Researcher: The target is an acyl carrier protein from Rhodovibrio, possibly one domain of it, from a family that carries growing acyl chains in fatty acid synthesis. Target sequence: MTTFEQVREVLASTLQLGDSVKTFTPETGLLDEIPEFDSMAVVNVVAGLEEHFDIVIDDEELTAEHFATLGSLTVFVDDKLTANAA
The starting binder is a 91-residue minibinder. Starting sequence: SRKEYWEKLKKYIDKVEKNLDEGDLKALKENLKKLKKEAKEFKEKAKDPKLAKKIKEIAIVARILIDYDFDKEMLKKFIKGLDKLIEKVKN

Backbone model:
């Protein structure tokens, strides 16, 4: 599975979105686009990503831009995986 | 102390909520920056990993509120969620 597909699955399970995630693209907006994407959603998605990818995400690494779209969140995860592999 | 830091976080989130009610978005962002600064100091002092995780959650949400210009309804929703996260740190 690609990083994109895995991030999408973390979103689906964390936000309980079901099959609606199948229509998501890298351009799909998260913040201010999905009503369910509130403060707890952010917190739960971060925790879900940490668990799924076995990474540690520090709060100082995150910006609102990372949560703008599914694509930007995927790039953030890819960058973390590349940095941790080094 | 934990109680002392919690009271500072609570003070700033109460100010943020008042700024929202008054429509003063500039003051709202300034108080969020102060809240985030206090959360950073609190996290650095936290010895309990579960407490540090709760503070990390507060810092993440505060950062997003500082960086992103939400519409009014979503702004209120995020701020209410931040208040709830701060309340969890009291215990």
């Amino acid at each position: 599975m690609t990083t994109f597909e895995q991030v999408r699955e973390v979103l689906a399970s964390t936000l309980q979105l079901g099959d609606s995630v199948k229509t998501f693209t890298p351009e799909t907006g998260l913040l201010d686009e999905i009503p369910e994407f509130d403060s707890m959603a952010v917190v739960n998605v971060v925790a879900g990503l940490e668990e799924h990818f076995d990474i540690v995400i520090d709060d100082e690494e995150l910006t609102a831009e990372h949560f703008a779209t599914l694509g930007s969140l995927t790039v953030f995860v890819d960058d973390k995986l590349t940095a941790n592999a080094a | 102390s934990r109680k002392e830091y919690w009271e500072k976080l609570k003070k700033y989130i109460d100010k943020v909520e008042k700024n929202l009610d008054e429509g003063d978005l500039k003051a709202l962002k300034e108080n969020l920056k102060k809240l985030k600064k206090e959360a950073k100091e609190f996290k650095e002092k936290a010895k309990d990993p579960k407490l540090a995780k709760k503070i990390k959650e507060i810092a993440i949400v505060a950062r997003i509120l500082i960086d992103y210009d939400f519409d009014k309804e979503m702004l209120k929703k995020f701020i209410k969620g931040l208040d709830k996260l701060i309340e969890k740190v009291k215990n």
What does the site offer?

Modeller: A greasy groove with an acidic rim. The target's Leu31, Val42, Val43, Val46, Ala64 and Phe67 are hydrophobic, while its Asp32, Asp38, Glu50, Asp58, Asp59 and Glu60 are negatively charged. The binder covers it mainly with helices 3 and 4. Structures and outcomes here are all computed, so every binding effect is a model's prediction, not a laboratory result.

Researcher: Start with p.Ile64Pro + p.Phe70Leu + p.Lys88Val. Binder Ile64, in helix 3, packs against target Leu31, Val42, Ala64 and Phe67; loop residue Phe70 covers Leu31 and Asp32; Lys88, in helix 4, grazes Met40. Does this mutant show enhanced predicted affinity?

Modeller: No, diminished, and by a large margin. Pro64 keeps only a faint touch on target Ala64, and Leu70 and Val88 settle on nothing. Proline is smaller and disfavors helices, which may explain much of the loss, though the three replacements came together. The parent sequence stays.

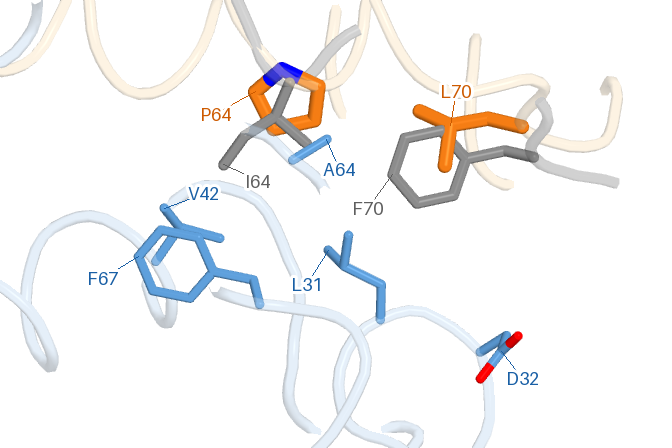
Close-up of p.Ile64Pro and p.Phe70Leu, with target Leu31, Asp32, Val42, Ala64 and Phe67; old side chains are gray, new ones orange and target residues blue. Only one of the repeated predictions is pictured each time, with dashes for its possible hydrogen bonds; the text follows the consensus of the predictions, so the two can differ.

Researcher: Next, p.Phe70Lys + p.Gly81His + p.Lys88Val. Phe70 and Lys88 are as before, and helix 4's Gly81 just brushes target Ser39. Does the binder become less sticky in the prediction?

Modeller: Yes, less sticky. His81 gains a hydrogen bond to target Ser39 and packs on Met40, but Lys70 only skims Asp32, and binder Ile64 loses Leu31 and Val42. The lost hydrophobic contact probably outweighs the polar gain. The parent sequence is unchanged.

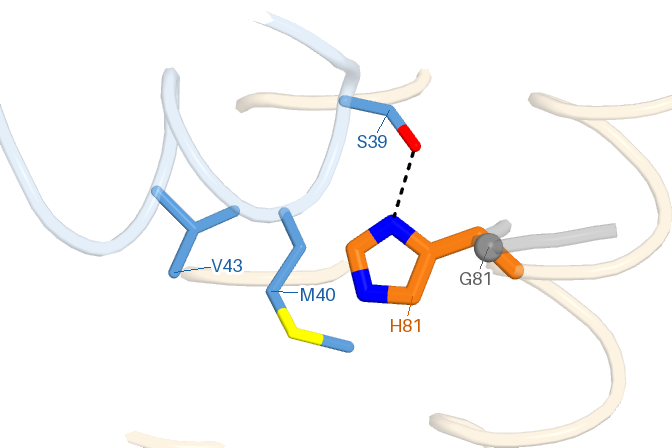
Close-up of p.Gly81His with target Ser39, Met40 and Val43.

Researcher: And p.Glu57Met + p.Gly81Glu? Glu57, in helix 3, lies against target Val43, and Gly81 still brushes Ser39. Is predicted binding lower or higher?

Modeller: Much lower. Met57 spreads over target Val43, Val46 and Ala47, and Glu81 hydrogen-bonds with Ser39 but sits beside Asp38. That like charge is a plausible cost, though the pair can't be separated. We keep the parent sequence.

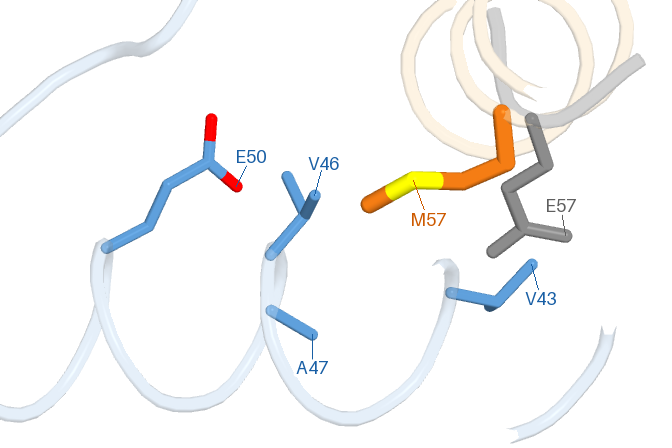
Close-up of p.Glu57Met with target Val43, Val46, Ala47 and Glu50.

Researcher: Consider p.Ile60Val + p.Ile64Val, both in helix 3. Ile60 packs on target Val46, Asp59 and Leu62; Ile64 fills the space by Leu31, Val42, Ala64 and Phe67. Does the mutant impair predicted binding?

Modeller: Yes, it is impaired. Val60 loses target Val46, and Val64 holds only Leu31. Valine is still hydrophobic but smaller, so it likely leaves the groove underfilled. The parent sequence remains as it was.

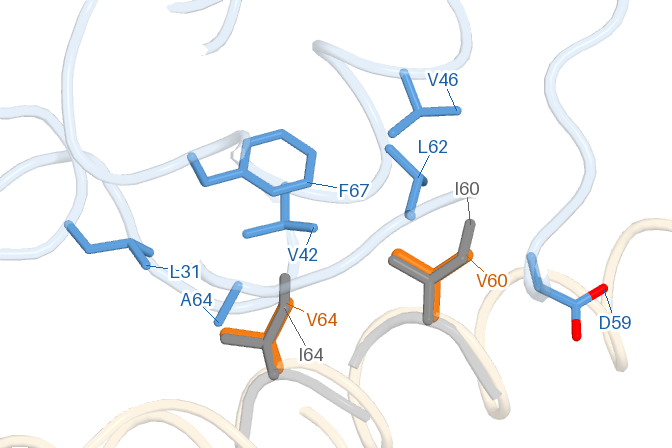
Close-up of p.Ile64Val and p.Ile60Val with target Leu31, Val42, Val46, Asp59, Leu62, Ala64 and Phe67.

Researcher: Now p.Asp67Glu + p.Tyr68Lys. Asp67, at the end of helix 3, packs on target Ala64; Tyr68, in the loop, covers Leu31, Asp32 and Ala64. Claim: this mutant and the parent sequence are predicted to bind about equally. True or false?

Modeller: False; the mutant is predicted to bind better. Lys68 forms a salt bridge with target Asp32, and the Glu67 side chain hydrogen-bonds to the backbone of Ala64. Opposite charges probably help at position 68, but the two replacements share the credit. This mutant becomes the parent sequence.

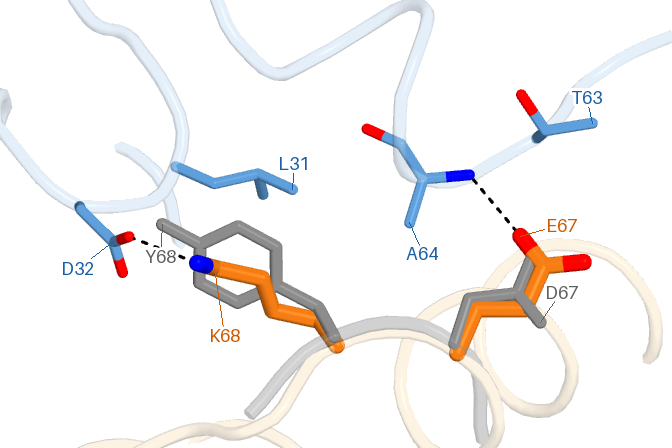
Close-up of p.Tyr68Lys and p.Asp67Glu with target Leu31, Asp32, Thr63 and Ala64.

Researcher: On that background, p.Ile60Thr + p.Leu85Glu + p.Lys88Ala. Ile60 keeps its three contacts, helix 4's Leu85 packs on target Met40 and Val43, and Lys88 grazes Met40. Is it worth synthesizing for tighter binding?

Modeller: No, it probably binds much worse. Thr60 makes only slight contacts, Glu85 drops target Val43, and Ala88 reaches nothing. Polar side chains likely suit these hydrophobic spots poorly. The parent sequence stands.

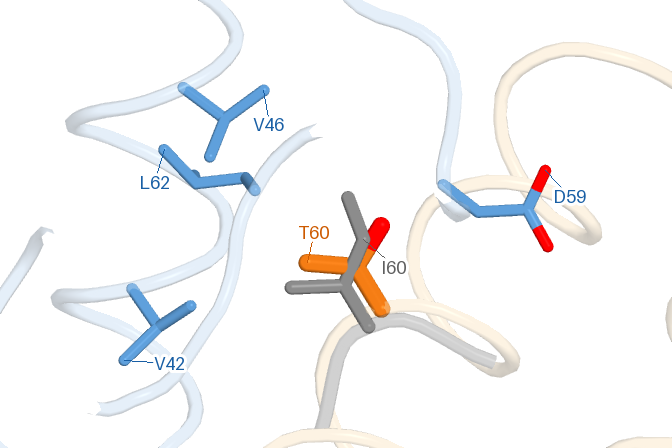
Close-up of p.Ile60Thr with target Val42, Val46, Asp59 and Leu62.

Researcher: What about p.Glu57Asn + p.Phe78Met? Glu57 rests on target Val43. Helix 4's Phe78 packs on Leu31, Phe37, Asp38, Ser39 and Val42, and its backbone hydrogen-bonds to Ser39. Is predicted affinity enhanced?

Modeller: No, strongly diminished. Asn57 still packs on target Val43, but Met78 has lost every contact Phe78 made. Losing that broad aromatic surface is the likelier cause, though the pair was tested together. The parent sequence carries on.

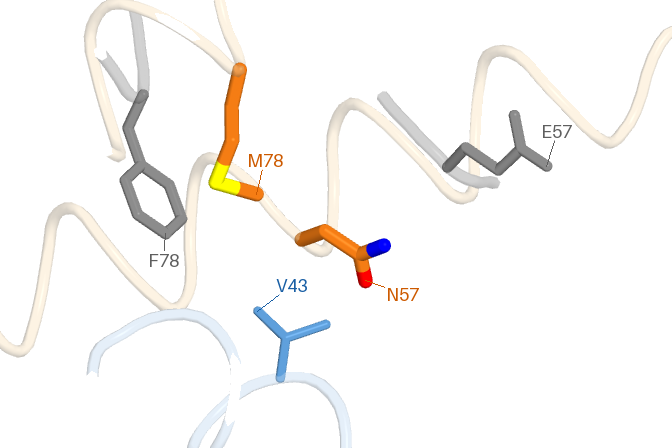
Close-up of p.Phe78Met and p.Glu57Asn with target Val43, the old binder laid onto the new pose.

Researcher: Try p.Lys40Tyr + p.Arg63Lys + p.Phe70His. Lys40, in helix 2, skims target Glu60; Arg63, in helix 3, hydrogen-bonds to Glu60's backbone and packs on Leu62 and Thr63; Phe70 packs on Leu31. Is the binder predicted to be less sticky?

Modeller: Yes, far less. Lys63 hydrogen-bonds to the backbones of target Glu60 and Leu62 but loses its packing, Tyr40 still only skims Glu60, and His70 touches nothing stable. Lysine keeps the charge but lacks arginine's broad, flat end, a possible factor. No change to the parent sequence.

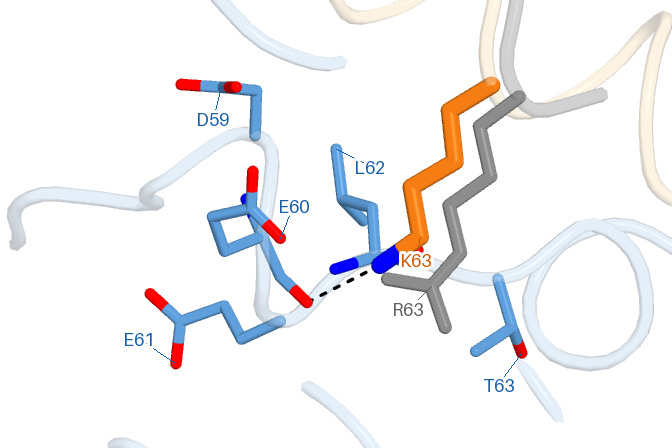
Close-up of p.Arg63Lys with target Asp59, Glu60, Glu61, Leu62 and Thr63.

Researcher: Then p.Glu57Asn + p.Met74Lys + p.Lys88Arg. Glu57 sits on target Val43, Met74 in helix 4 lightly touches Leu31 and Phe37, and Lys88 grazes Met40. Predicted binding, lower or higher?

Modeller: Higher. The Lys74 side chain hydrogen-bonds to the backbones of target Leu31, Ile34 and Phe37, Arg88 now packs on Met40, and Asn57 keeps Val43. A long polar side chain can use exposed backbone where methionine could not, which may be the main gain. This mutant is the new parent sequence.

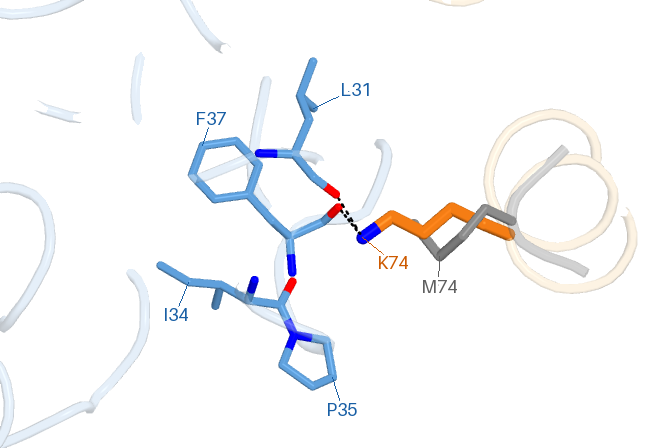
Close-up of p.Met74Lys with target Leu31, Ile34, Pro35 and Phe37.

Researcher: From there, p.Leu9Ile + p.Lys77Ser + p.Phe78Met. Leu9, in helix 1, has no target contact; Lys77 packs on target Asp38; Phe78 has its broad contacts back. Does this impair predicted binding?

Modeller: Yes, it does. Met78 holds target Asp38 and Ser39 but gives up Leu31, Phe37 and Val42; Ser77 hardly reaches Asp38, and Ile9 touches nothing. Both interface replacements shrink the contact, so either may contribute. The parent sequence is retained.

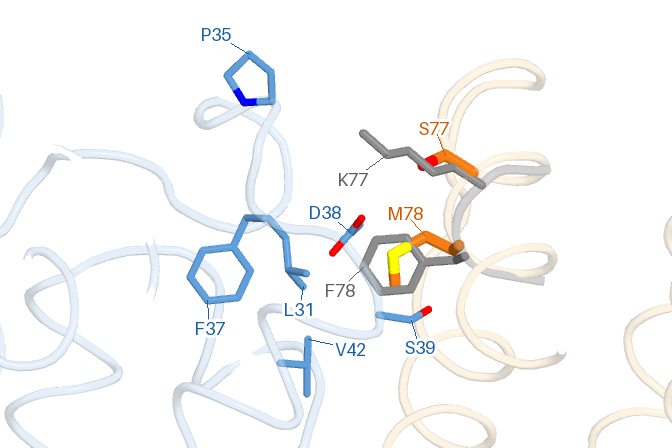
Close-up of p.Phe78Met and p.Lys77Ser with target Leu31, Pro35, Phe37, Asp38, Ser39 and Val42.

Researcher: Here is p.Tyr5His + p.Glu17Lys, both in helix 1, neither touching the target. Claim: predicted binding is about equal. True or false?

Modeller: True, about equal. Neither His5 nor Lys17 contacts the target, and the interface is undisturbed, which fits positions remote from the site. With no gain, the parent sequence stays.

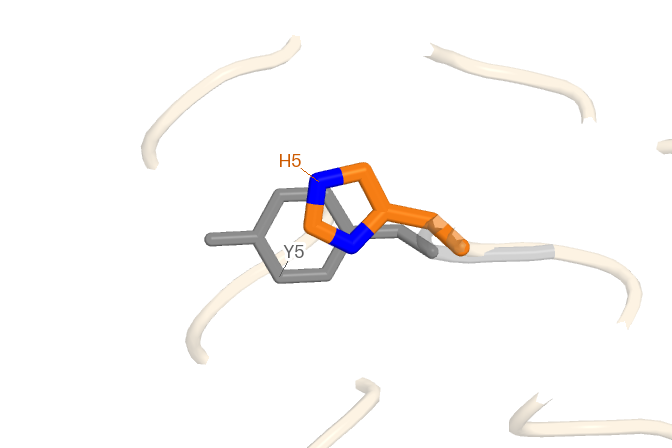
Close-up of p.Tyr5His, with no target residue close enough to be drawn.

Researcher: Next, p.Glu67Arg + p.Arg88Tyr. Glu67 hydrogen-bonds to target Ala64's backbone, and Arg88 packs on Met40. Worth synthesizing for tighter binding?

Modeller: No, it probably binds worse. Arg67 swaps its bond for a salt bridge with target Glu65, Tyr88 finds no lasting contact, and binder Ile64 loses Leu31. A new charge pair evidently doesn't make up for the losses. The parent sequence holds.

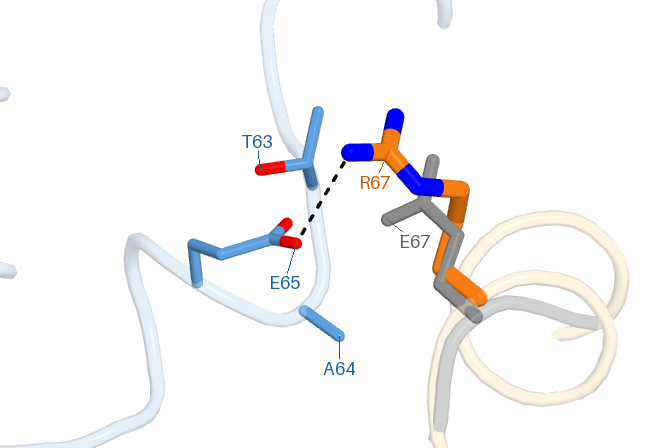
Close-up of p.Glu67Arg with target Thr63, Ala64 and Glu65.

Researcher: And p.Lys43Asn + p.Asn57Ile + p.Glu67Ile? Helix 2's Lys43 bridges target Asp58 and Asp59, Asn57 packs on Val43, and Glu67 bonds to Ala64's backbone. Enhanced predicted affinity?

Modeller: No, greatly diminished. Asn43 contacts nothing, Ile57 still packs on target Val43, and Ile67 packs on Ala64 without the hydrogen bond. Losing a positive charge opposite two aspartates is a likely contributor. We stay with the parent sequence.

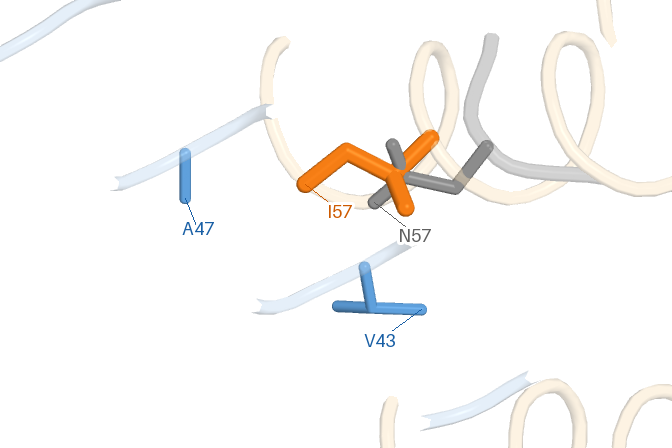
Close-up of p.Asn57Ile with target Val43 and Ala47.

Researcher: Take p.Arg63Gln + p.Lys74Leu. Arg63 hydrogen-bonds to the backbones of target Glu60 and Leu62 and packs on Leu62 and Thr63; Lys74 bonds to those of Leu31, Ile34 and Phe37. Less sticky, by prediction?

Modeller: Yes, less sticky. Gln63 only brushes target Leu62, and Leu74 only brushes Asp32. Shorter glutamine and nonpolar leucine both forfeit hydrogen bonds, so the blame can't be divided. The parent sequence is kept.

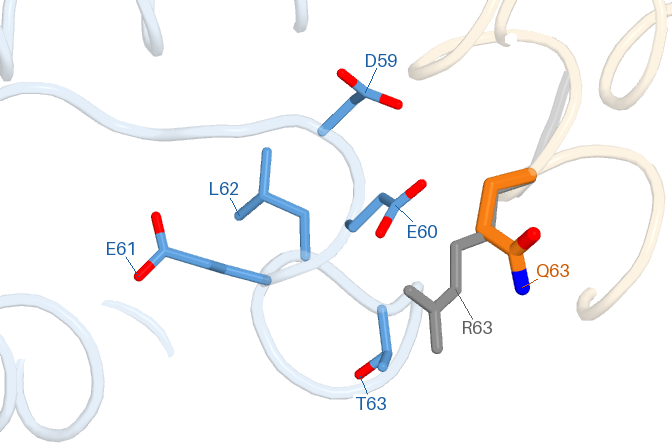
Close-up of p.Arg63Gln with target Asp59, Glu60, Glu61, Leu62 and Thr63.

Researcher: Now p.Asn57Arg + p.Phe70Glu. Asn57 packs on target Val43, and Phe70 on Leu31. Is predicted binding lower or higher?

Modeller: Much lower. Arg57 keeps target Val43 and adds a salt bridge with Glu50, but Glu70 leaves Leu31 and sits near Asp32. Repulsion between like charges there is a reasonable suspect. The parent sequence is untouched.

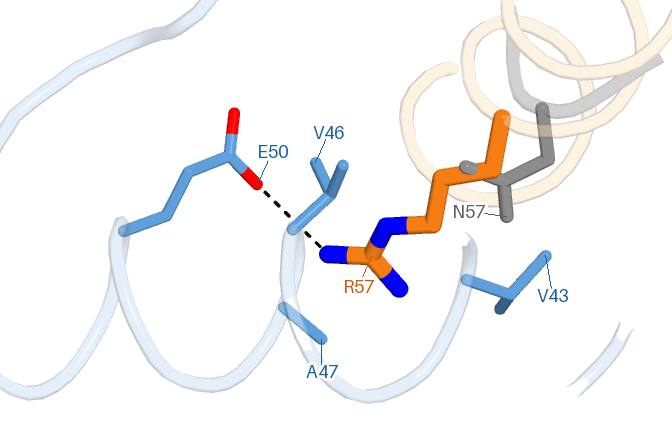
Close-up of p.Asn57Arg with target Val43, Val46, Ala47 and Glu50.

Researcher: Finally for helices 2 and 4, p.Lys43His + p.Lys77Asn + p.Gly81Asn. Lys43 bridges target Asp58 and Asp59, Lys77 packs on Asp38, and Gly81 brushes Ser39. Does this impair predicted binding?

Modeller: Yes, severely. His43 makes no steady contact, Asn77 slips to a light touch on target Ser39, and Asn81 hydrogen-bonds to Ser39. Histidine is shorter than lysine and often uncharged, so it probably replaces it poorly. The parent sequence again goes forward.

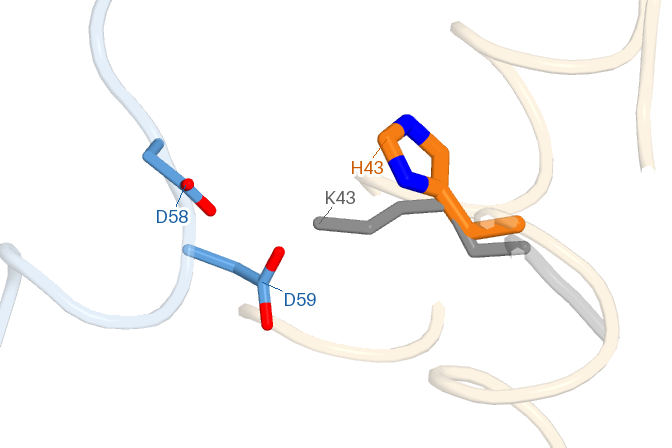
Close-up of p.Lys43His with target Asp58 and Asp59.

Researcher: Which design is best overall?

Modeller: The p.Glu57Asn + p.Met74Lys + p.Lys88Arg mutant, which also carries p.Asp67Glu + p.Tyr68Lys. It is predicted to bind better than the start. Final sequence: SRKEYWEKLKKYIDKVEKNLDEGDLKALKENLKKLKKEAKEFKEKAKDPKLAKKIKNIAIVARILIEKDFDKEKLKKFIKGLDKLIERVKN

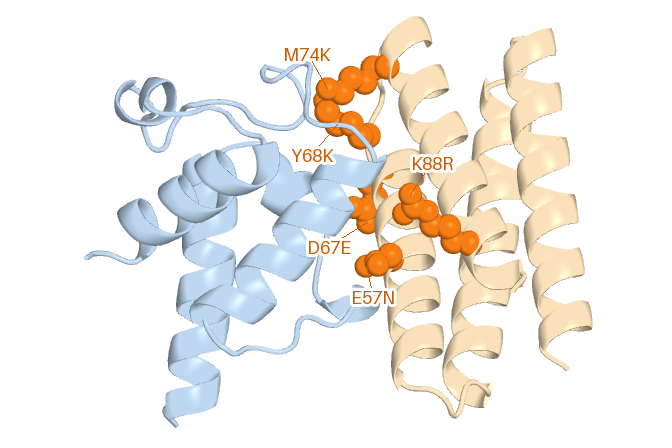
The whole final complex, target pale blue and binder pale orange, with the side chains that differ from the start as orange spheres.

Researcher: So what does this target want from a binder?

Modeller: The predictions favor large hydrophobic side chains in the groove: isoleucine at binder positions 60 and 64, phenylalanine at 70 and 78, leucine at 85. Smaller or polar substitutes there always came with weaker predicted binding, though usually alongside other changes. Around the acidic rim they favor lysine at 43, 68 and 77, and arginine at 63. Lysine at 74 and glutamate at 67 suit exposed target backbone, and arginine at 88 suits Met40. Position 57 is less clear: asparagine appears in both a losing and a winning mutant, and every side chain tried kept Val43. Avoid negative charge near target Asp32 and Asp38, and be wary of filling Gly81, since every mutant that did so lost ground despite new contacts with Ser39. Because most replacements were tested in groups, these are leanings, not isolated effects.